# Interface mutations in a nanobody against a Fic-like domain

The target is from the Fic-like C-terminal domain-containing protein of Marinagarivorans cellulosilyticus: MNRLRKVKALRPQVRALIGELAKQEPLLREELQSRLNLSDRKSFRERYLKPAVSLDLIEMTAPEKPRSRSQRYRLTPAGRKLLG

The starting binder is a 126-residue nanobody: EVQLLESGGGLVQAGDSLRLSCAASGRTDSLPAMGWFRQAPGKEREFVAAIILITGKTYYADSVKGRFTISRDNAKNTVYLQMNSLKPEDTAIYYCAATNDSVKANLKHESDVNYWGQGTQVTVSS

Predicted structure:
């Protein structure tokens, strides 16, 4: 399947999030939220972060410490492959 | 709307293999995930396996890890469940499942499922 078609099928929020990580990774949650110009933490988590993690496009760098303030996010191998 | 059509069930002996197929039709172009649940007589329907359609990431119930493999053919909108080393305890009706919600893409719980197939019987004799 064509990579561009797969990317265009993603929700705009998920597309925007993985696009920021393609520019620079890994990033803190707050850094990602700031780059997306989002002030509402709940909306960022529910509409951006959770779907991207659920689809296996991004991952925590330290999943054993899920609530760490130093937690960062990066593209998964599948996420990098999708973006090319 | 999405329709799921299962095939491949049957009666086999312990140690045998079977491959189940589930073809999706309708509005399938953005489905996040598909998977399989099963229901043995007298038990609740339980998660078996799931696959994230865009990435190929897979999830398995502990009871089937190492024996069952879920795979996909996105060109055909089809997922497969290869079931090896079958045991009598694998006897159940197997249901194809799909979600249209990207937050629930691992299909871990029955409540995450938006679309069900009709079910196909798998019977493993000792």
């Amino acid at each position: 399947m064509n990579r561009l078609r797969k990317v265009k099928a993603l929700r705009p929020q998920v597309r925007a999030l993985i696009g920021e990580l393609a520019k620079q990774e890994p990033l803190l949650r707050e850094e990602l939220q700031s780059r997306l110009n989002l002030s509402d933490r709940k909306s960022f988590r529910e509409r951006y972060l959770k779907p991207a993690v659920s689809l296996d496009l991004i991952e925590m760098t330290a999943p054993e410490k899920p609530r760490s303030r130093s937690q960062r996010y990066r593209l998964t191998p599948a996420g990098r492959k999708l973006l090319g | 709307e999405v329709q799921l059509l299962e095939s491949g069930g049957g009666l086999v002996q312990a140690g045998d293999s079977l491959r189940l197929s589930c073809a999706a039709s309708g509005r399938t172009d953005s489905l996040p995930a598909m998977g399989w649940f099963r229901q043995a007589p007298g038990k609740e329907r339980e998660f078996v396996a799931a696959i994230i359609l865009i990435t190929g990431k897979t999830y398995y119930a502990d009871s089937v890890k190492g024996r069952f493999t879920i795979s996909r053919d996105n060109a055909k909108n089809t997922v497969y469940l290869q079931m090896n080393s079958l045991k009598p305890e694998d006897t159940a009706i197997y249901y194809c499942a799909a979600t249209n919600d990207s937050v629930k893409a691992n299909l871990k719980h029955e409540s995450d499922v938006n679309y069900w197939g009709q079910g196909t019987q798998v019977t493993v004799s000792s």

Numbering is sequential along each chain. The site spans helices and loops around target Ser54 and Leu55. The binder's CDR2 meets target Leu55 to Leu57, Lys6, Leu10, Ala78 and Leu82, while CDR3 meets target Arg11, Lys50, Pro51, Ser54 and Leu55.

All structures and binding changes here are computed, not measured. Each step mutates the best design so far, called the reference.

## Step 1: S102Y and A105Y

Binder Ser102 hydrogen-bonds to target Arg11 and touches Leu55; its backbone and that of binder Ala105 bond to target Ser54. Built from the starting design, the double mutant is predicted to be much the weaker binder. It cannot be placed reliably, and either tyrosine could be responsible.

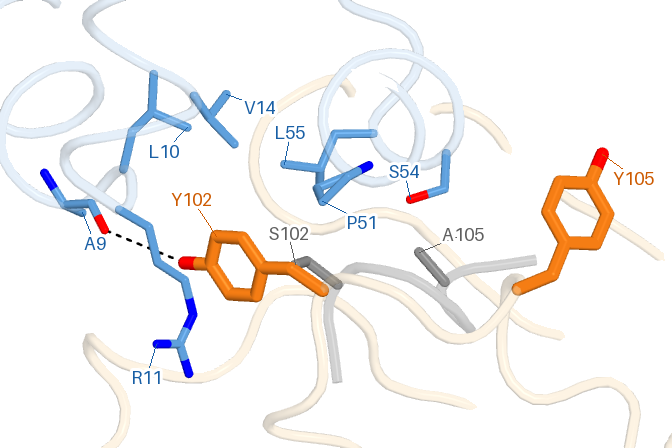
S102Y and A105Y near target Arg11, Ser54 and Leu55, with old side chains gray, new ones orange and target residues blue. These views use one predicted model apiece and draw its polar contacts as dashes; only those that persist from model to model count as bonds in the text.

## Step 2: P32I

Pro32 in CDR1 grazes target Leu55. Checked in silico, P32I looks like a downgrade. No dependable binding geometry emerges, so contacts cannot explain the loss.

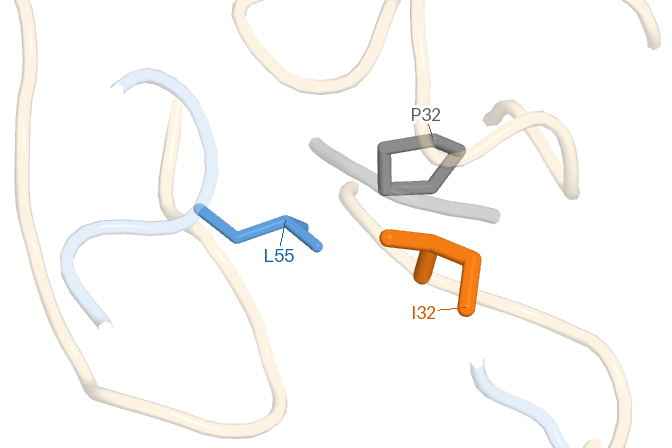
P32I beside target Leu55.

## Step 3: A105V

Ala105 in CDR3 lies against target Ser54 and bonds to it through the backbone. The mutation boosts predicted affinity and enters the reference. Valine still touches Ser54, although binder positions 102 and 105 lose their backbone bonds to it. A better nonpolar fit may compensate.

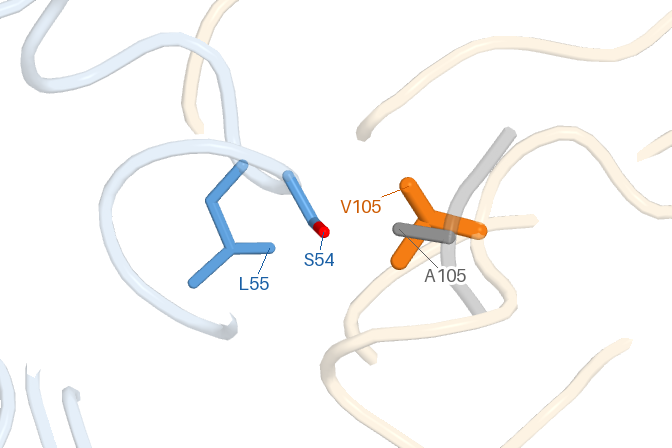
A105V beside target Ser54 and Leu55.

## Step 4: V103F

Val103 in CDR3 rests on target Lys50 and Pro51, with a backbone bond to Ser54. With V103F, the complex is expected to form far less readily. The binder's placement becomes uncertain, perhaps because the ring is too large here.

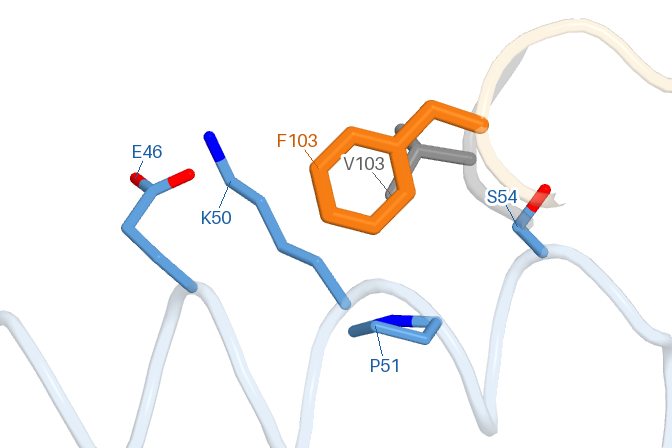
V103F near target Glu46, Lys50, Pro51 and Ser54.

## Step 5: V105Y

Binder Val105 sits against target Ser54. The V105Y variant is modelled as a far weaker binder than the reference. It has no reliable docking position, suggesting that tyrosine does not fit, which may also bear on step 1.

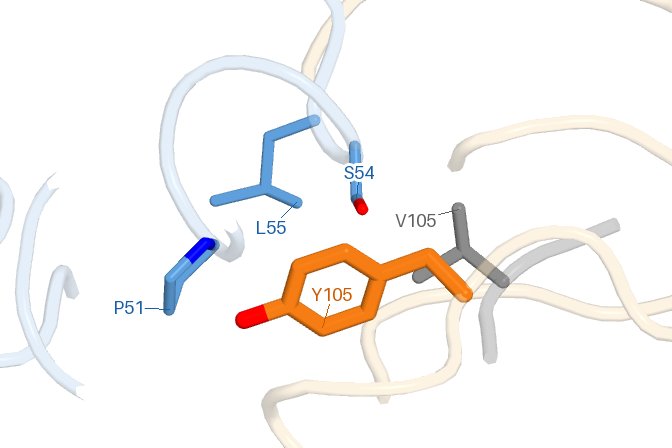
V105Y near target Pro51, Ser54 and Leu55.

## Step 6: I54V and V105S

Ile54 in CDR2 contacts target Lys6 and Leu82, and binder Val105 contacts target Ser54. Computationally, the pair looks like a large downgrade. The modelled complex is uncertain. Both mutations remove nonpolar surface, a plausible cause, but their effects cannot be separated.

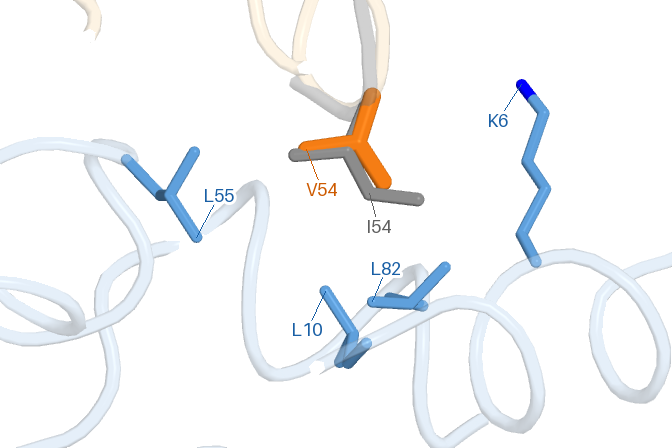
I54V among target Lys6, Leu10, Leu55 and Leu82.

## Step 7: I52R

Ile52 in CDR2 leans on target Leu55. The mutation severely compromises predicted affinity. No trustworthy arrangement results; a long, charged side chain probably suits this hydrophobic contact poorly.

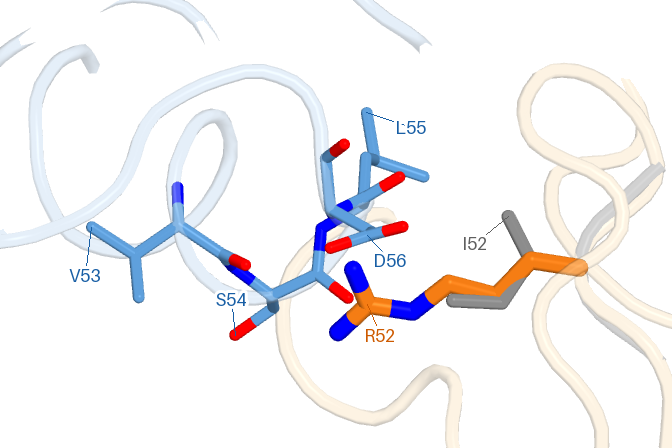
I52R, laid onto the earlier design's pose, near target Ser54, Leu55 and Asp56.

## Step 8: D29M and S102D

Asp29 in CDR1 brushes target Ala9, and Ser102 in CDR3 touches target Leu55. With both mutations, the complex is predicted to form more readily, and this variant becomes the reference. Met29 still only brushes Ala9, whereas Asp102 forms a salt bridge with target Arg11 and contacts Pro51 and Leu55. Charge pairing may contribute, but neither mutation is tested alone.

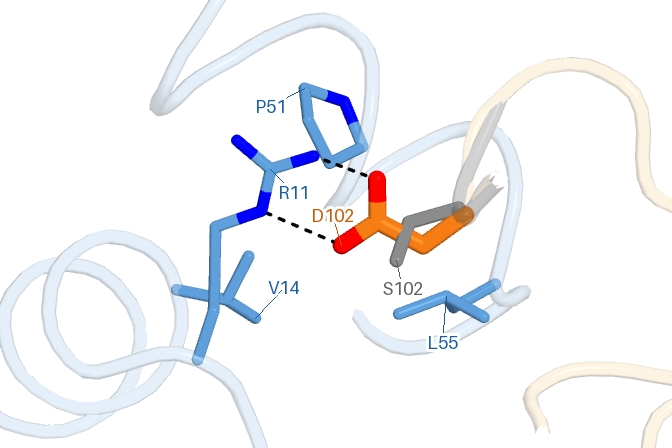
S102D near target Arg11, Pro51 and Leu55.

## Step 9: P32D

Binder Pro32 has only marginal contact with target Leu55. Built from the reference, the P32D variant is predicted to be by far the stronger binder and replaces it. Asp32 forms a salt bridge with target Lys8, likely supplying an attraction that proline and isoleucine cannot.

Binder Met29 gains target Lys6 and Val7, and binder Ile54 trades Lys6 for Val7. Binder Arg72 is no longer near the like-charged Lys6, while binder Val103 loses its backbone bond to target Ser54.

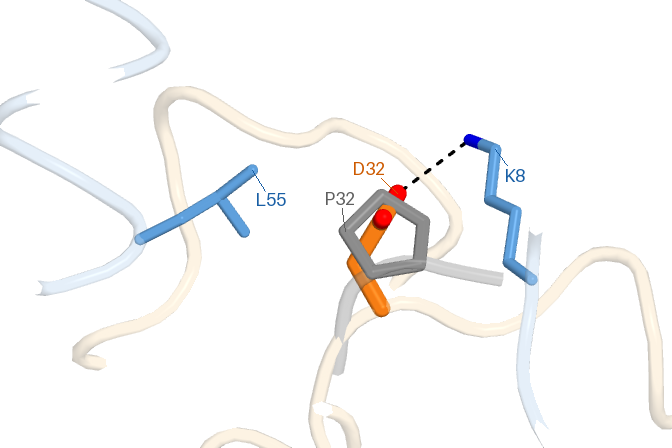
P32D with target Lys8 and Leu55.

## Step 10: L53V

Leu53 in CDR2 skims target Val7. In silico, L53V looks like a downgrade. The new valine settles against Val7, but binder Ile54 and framework Asn74 lose contact with that residue, apparently a poor exchange.

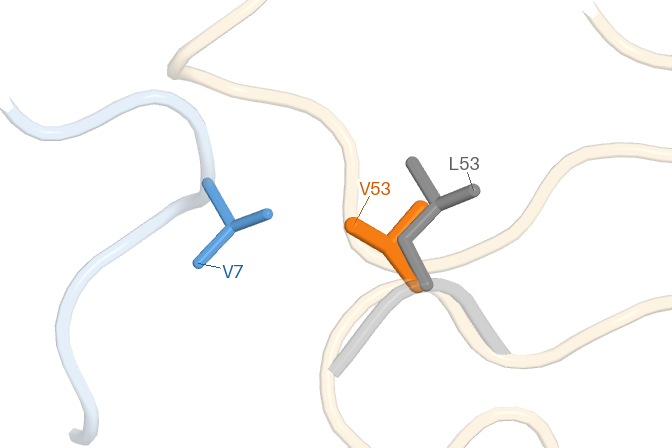
L53V beside target Val7.

## Step 11: I54W

Binder Ile54 nestles among target Val7, Leu10 and Leu82. The mutation sharply reduces computed affinity. The variant cannot be positioned with confidence, and tryptophan probably overfills this hydrophobic patch.

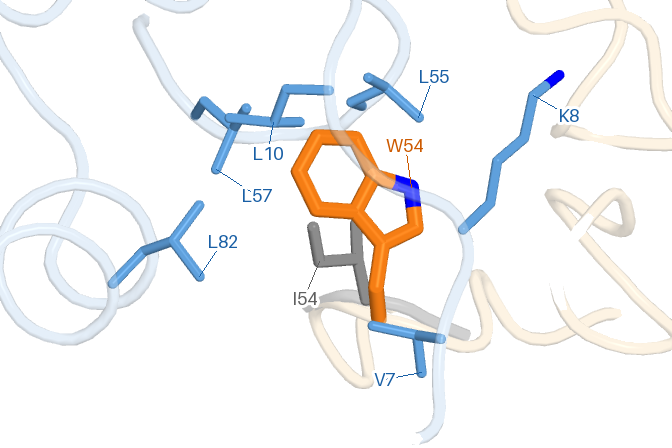
I54W, laid onto the earlier design's pose, among target Val7, Leu10 and Leu82.

## Step 12: V103I

Binder Val103 contacts target Lys50 and Pro51. With V103I, the complex is expected to form about as readily, so the reference keeps valine. Isoleucine makes the same contacts, suggesting room for an extra carbon, though not for phenylalanine's ring.

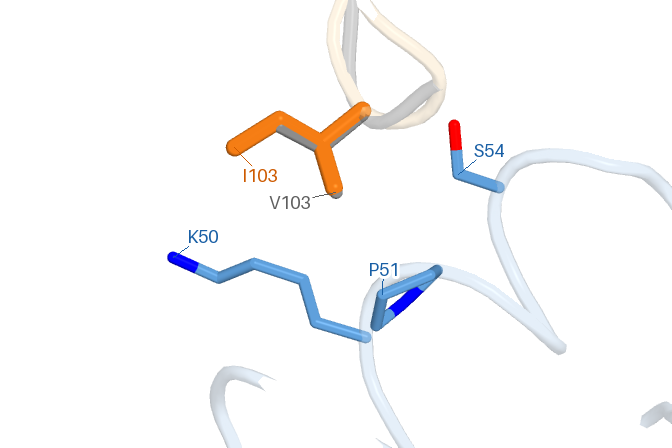
V103I near target Lys50, Pro51 and Ser54.

## Step 13: L53M and V105Y

Binder Leu53 lightly touches target Val7, and binder Val105 now only grazes target Ser54 and Leu55. The double mutant is predicted to bind far more weakly than the reference. Its placement is unresolved. Step 5 makes tyrosine a suspect, but methionine's effect is unknown.

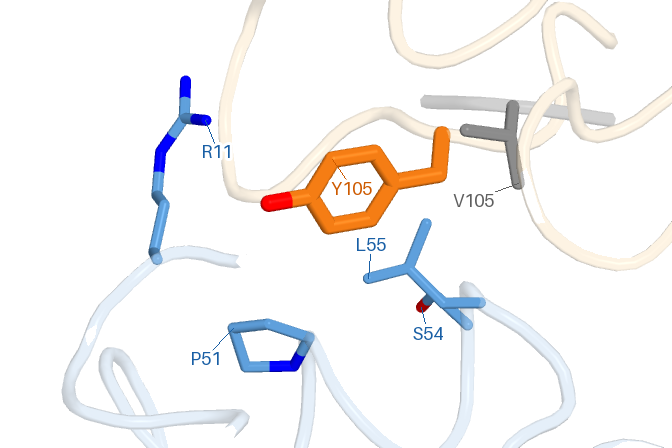
V105Y near target Arg11, Pro51, Ser54 and Leu55.

## Step 14: D102P

Binder Asp102 pairs with target Arg11, touches Leu55 and makes a backbone bond to Ser54. Modelled, D102P looks like a major downgrade. Proline lies against target Arg11, Pro51 and Leu55 but loses the salt bridge and backbone bond, the likely cost. Binder Asp32 turns from target Lys8 toward Arg11, and binder Met29 leaves target Lys6 and Val7.

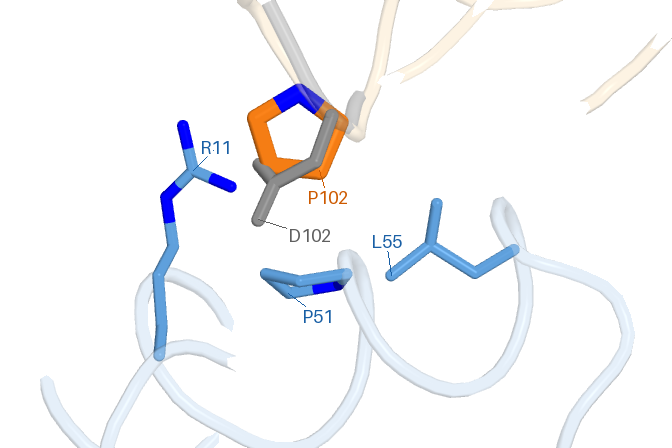
D102P near target Arg11, Pro51 and Leu55.

## Step 15: S30T

Ser30 in CDR1 scarcely reaches target Lys8. The mutation leaves predicted affinity about unchanged and is not retained. Threonine is equally peripheral, so its added methyl probably has little to engage.

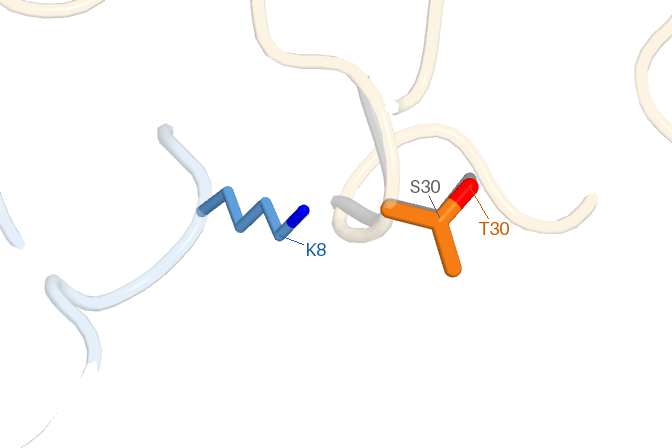
S30T beside target Lys8.

## Step 16: M29S and D102V

Binder Met29 lies along target Arg5, Lys6 and Val7, while binder Asp102 engages target Arg11, Ser54 and Leu55. With both mutations, the complex is predicted to form far less readily. Ser29 makes no lasting contact, and Val102 touches Arg11 without pairing charges. Binder Asn100 also loses its backbone bond to target Lys8. Either mutation could explain the decline.

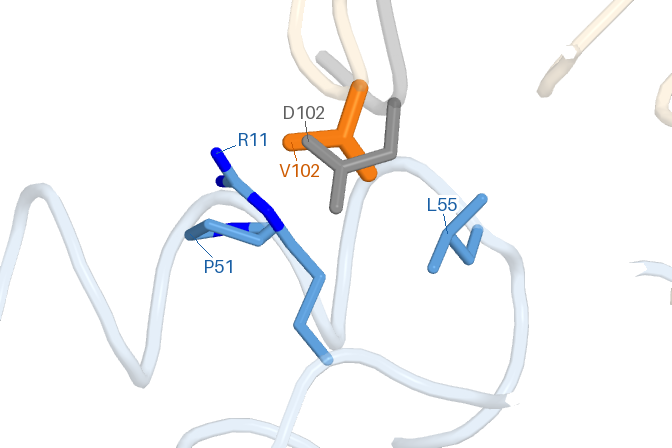
D102V near target Arg11, Pro51 and Leu55.

## Step 17: Y59F and D102Y

Tyr59 in CDR2 brushes target Ser54, and binder Asp102 holds the salt bridge to target Arg11. This variant is computed to be a much weaker binder than the reference. Phe59 has no persistent contact; Tyr102 meets target Arg11, Pro51 and Leu55 and hydrogen-bonds to the Glu46 backbone. The binder shifts, losing CDR1 contacts with target Lys6 to Lys8. The missing charge would fit steps 14 and 16, though Y59F may contribute.

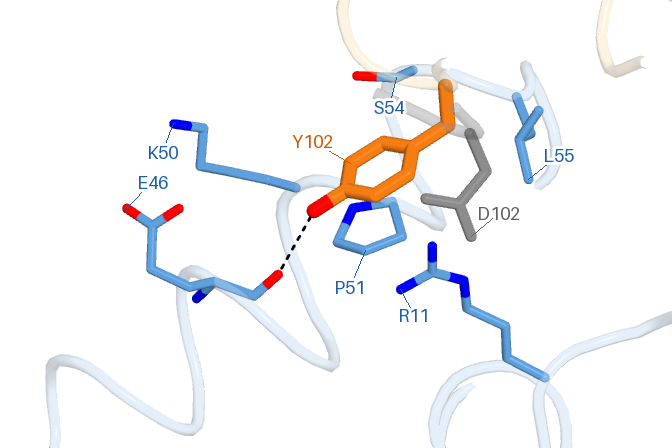
D102Y near target Arg11, Glu46, Pro51 and Leu55.

## Step 18: D32N

Binder Asp32 forms a salt bridge with target Lys8. Checked in silico, D32N looks like a large downgrade. Asn32 rests on target Leu55 instead, binder Met29 loses target Lys6 and Val7, and binder Ile54 returns from Val7 to Lys6. Because asparagine is similar in size but neutral, charge probably underlies the benefit of aspartate.

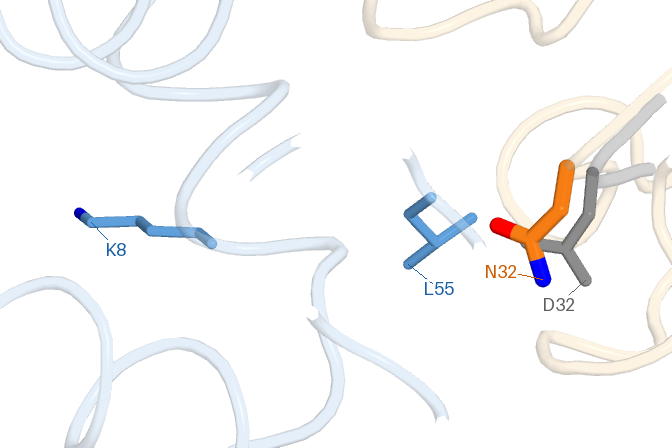
D32N with target Lys8 and Leu55.

## Final design and interface preferences

The best design, from step 9, carries D29M, P32D, S102D and A105V. It has a confidently modelled interface and is predicted to bind far better than the start.

Its sequence is: EVQLLESGGGLVQAGDSLRLSCAASGRTMSLDAMGWFRQAPGKEREFVAAIILITGKTYYADSVKGRFTISRDNAKNTVYLQMNSLKPEDTAIYYCAATNDDVKVNLKHESDVNYWGQGTQVTVSS

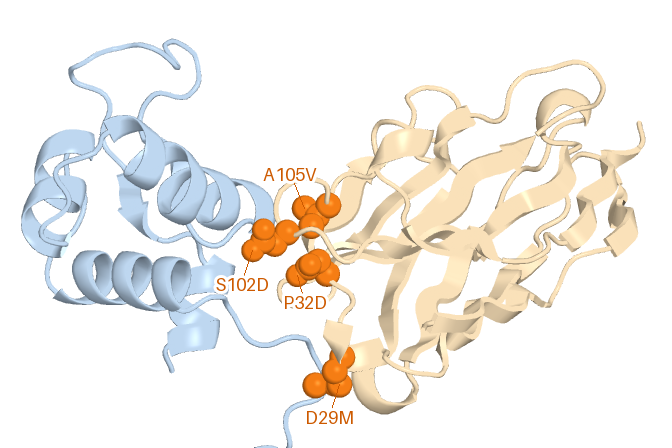
The final complex, with the target pale blue, the binder pale orange and side chains that differ from the start as orange spheres.

The predictions favor aspartates at binder positions 32 and 102, facing target Lys8 and Arg11. They also favor moderately sized nonpolar binder residues: Ile52 on target Leu55, Ile54 among target Val7, Leu10 and Leu82, and valine or isoleucine at 103 over target Lys50 and Pro51. Valine is preferred at binder position 105 and leucine at 53, despite their light contacts.

Binder Met29 covers target Arg5 to Val7, though its separate contribution is unknown. Binder Thr55, Lys57, Asn74 and Asn100 complete the interface but are untested.

The predictions argue against removing either negative charge, placing arginine at binder position 52, or introducing bulky aromatic side chains at binder positions 54, 103 or 105.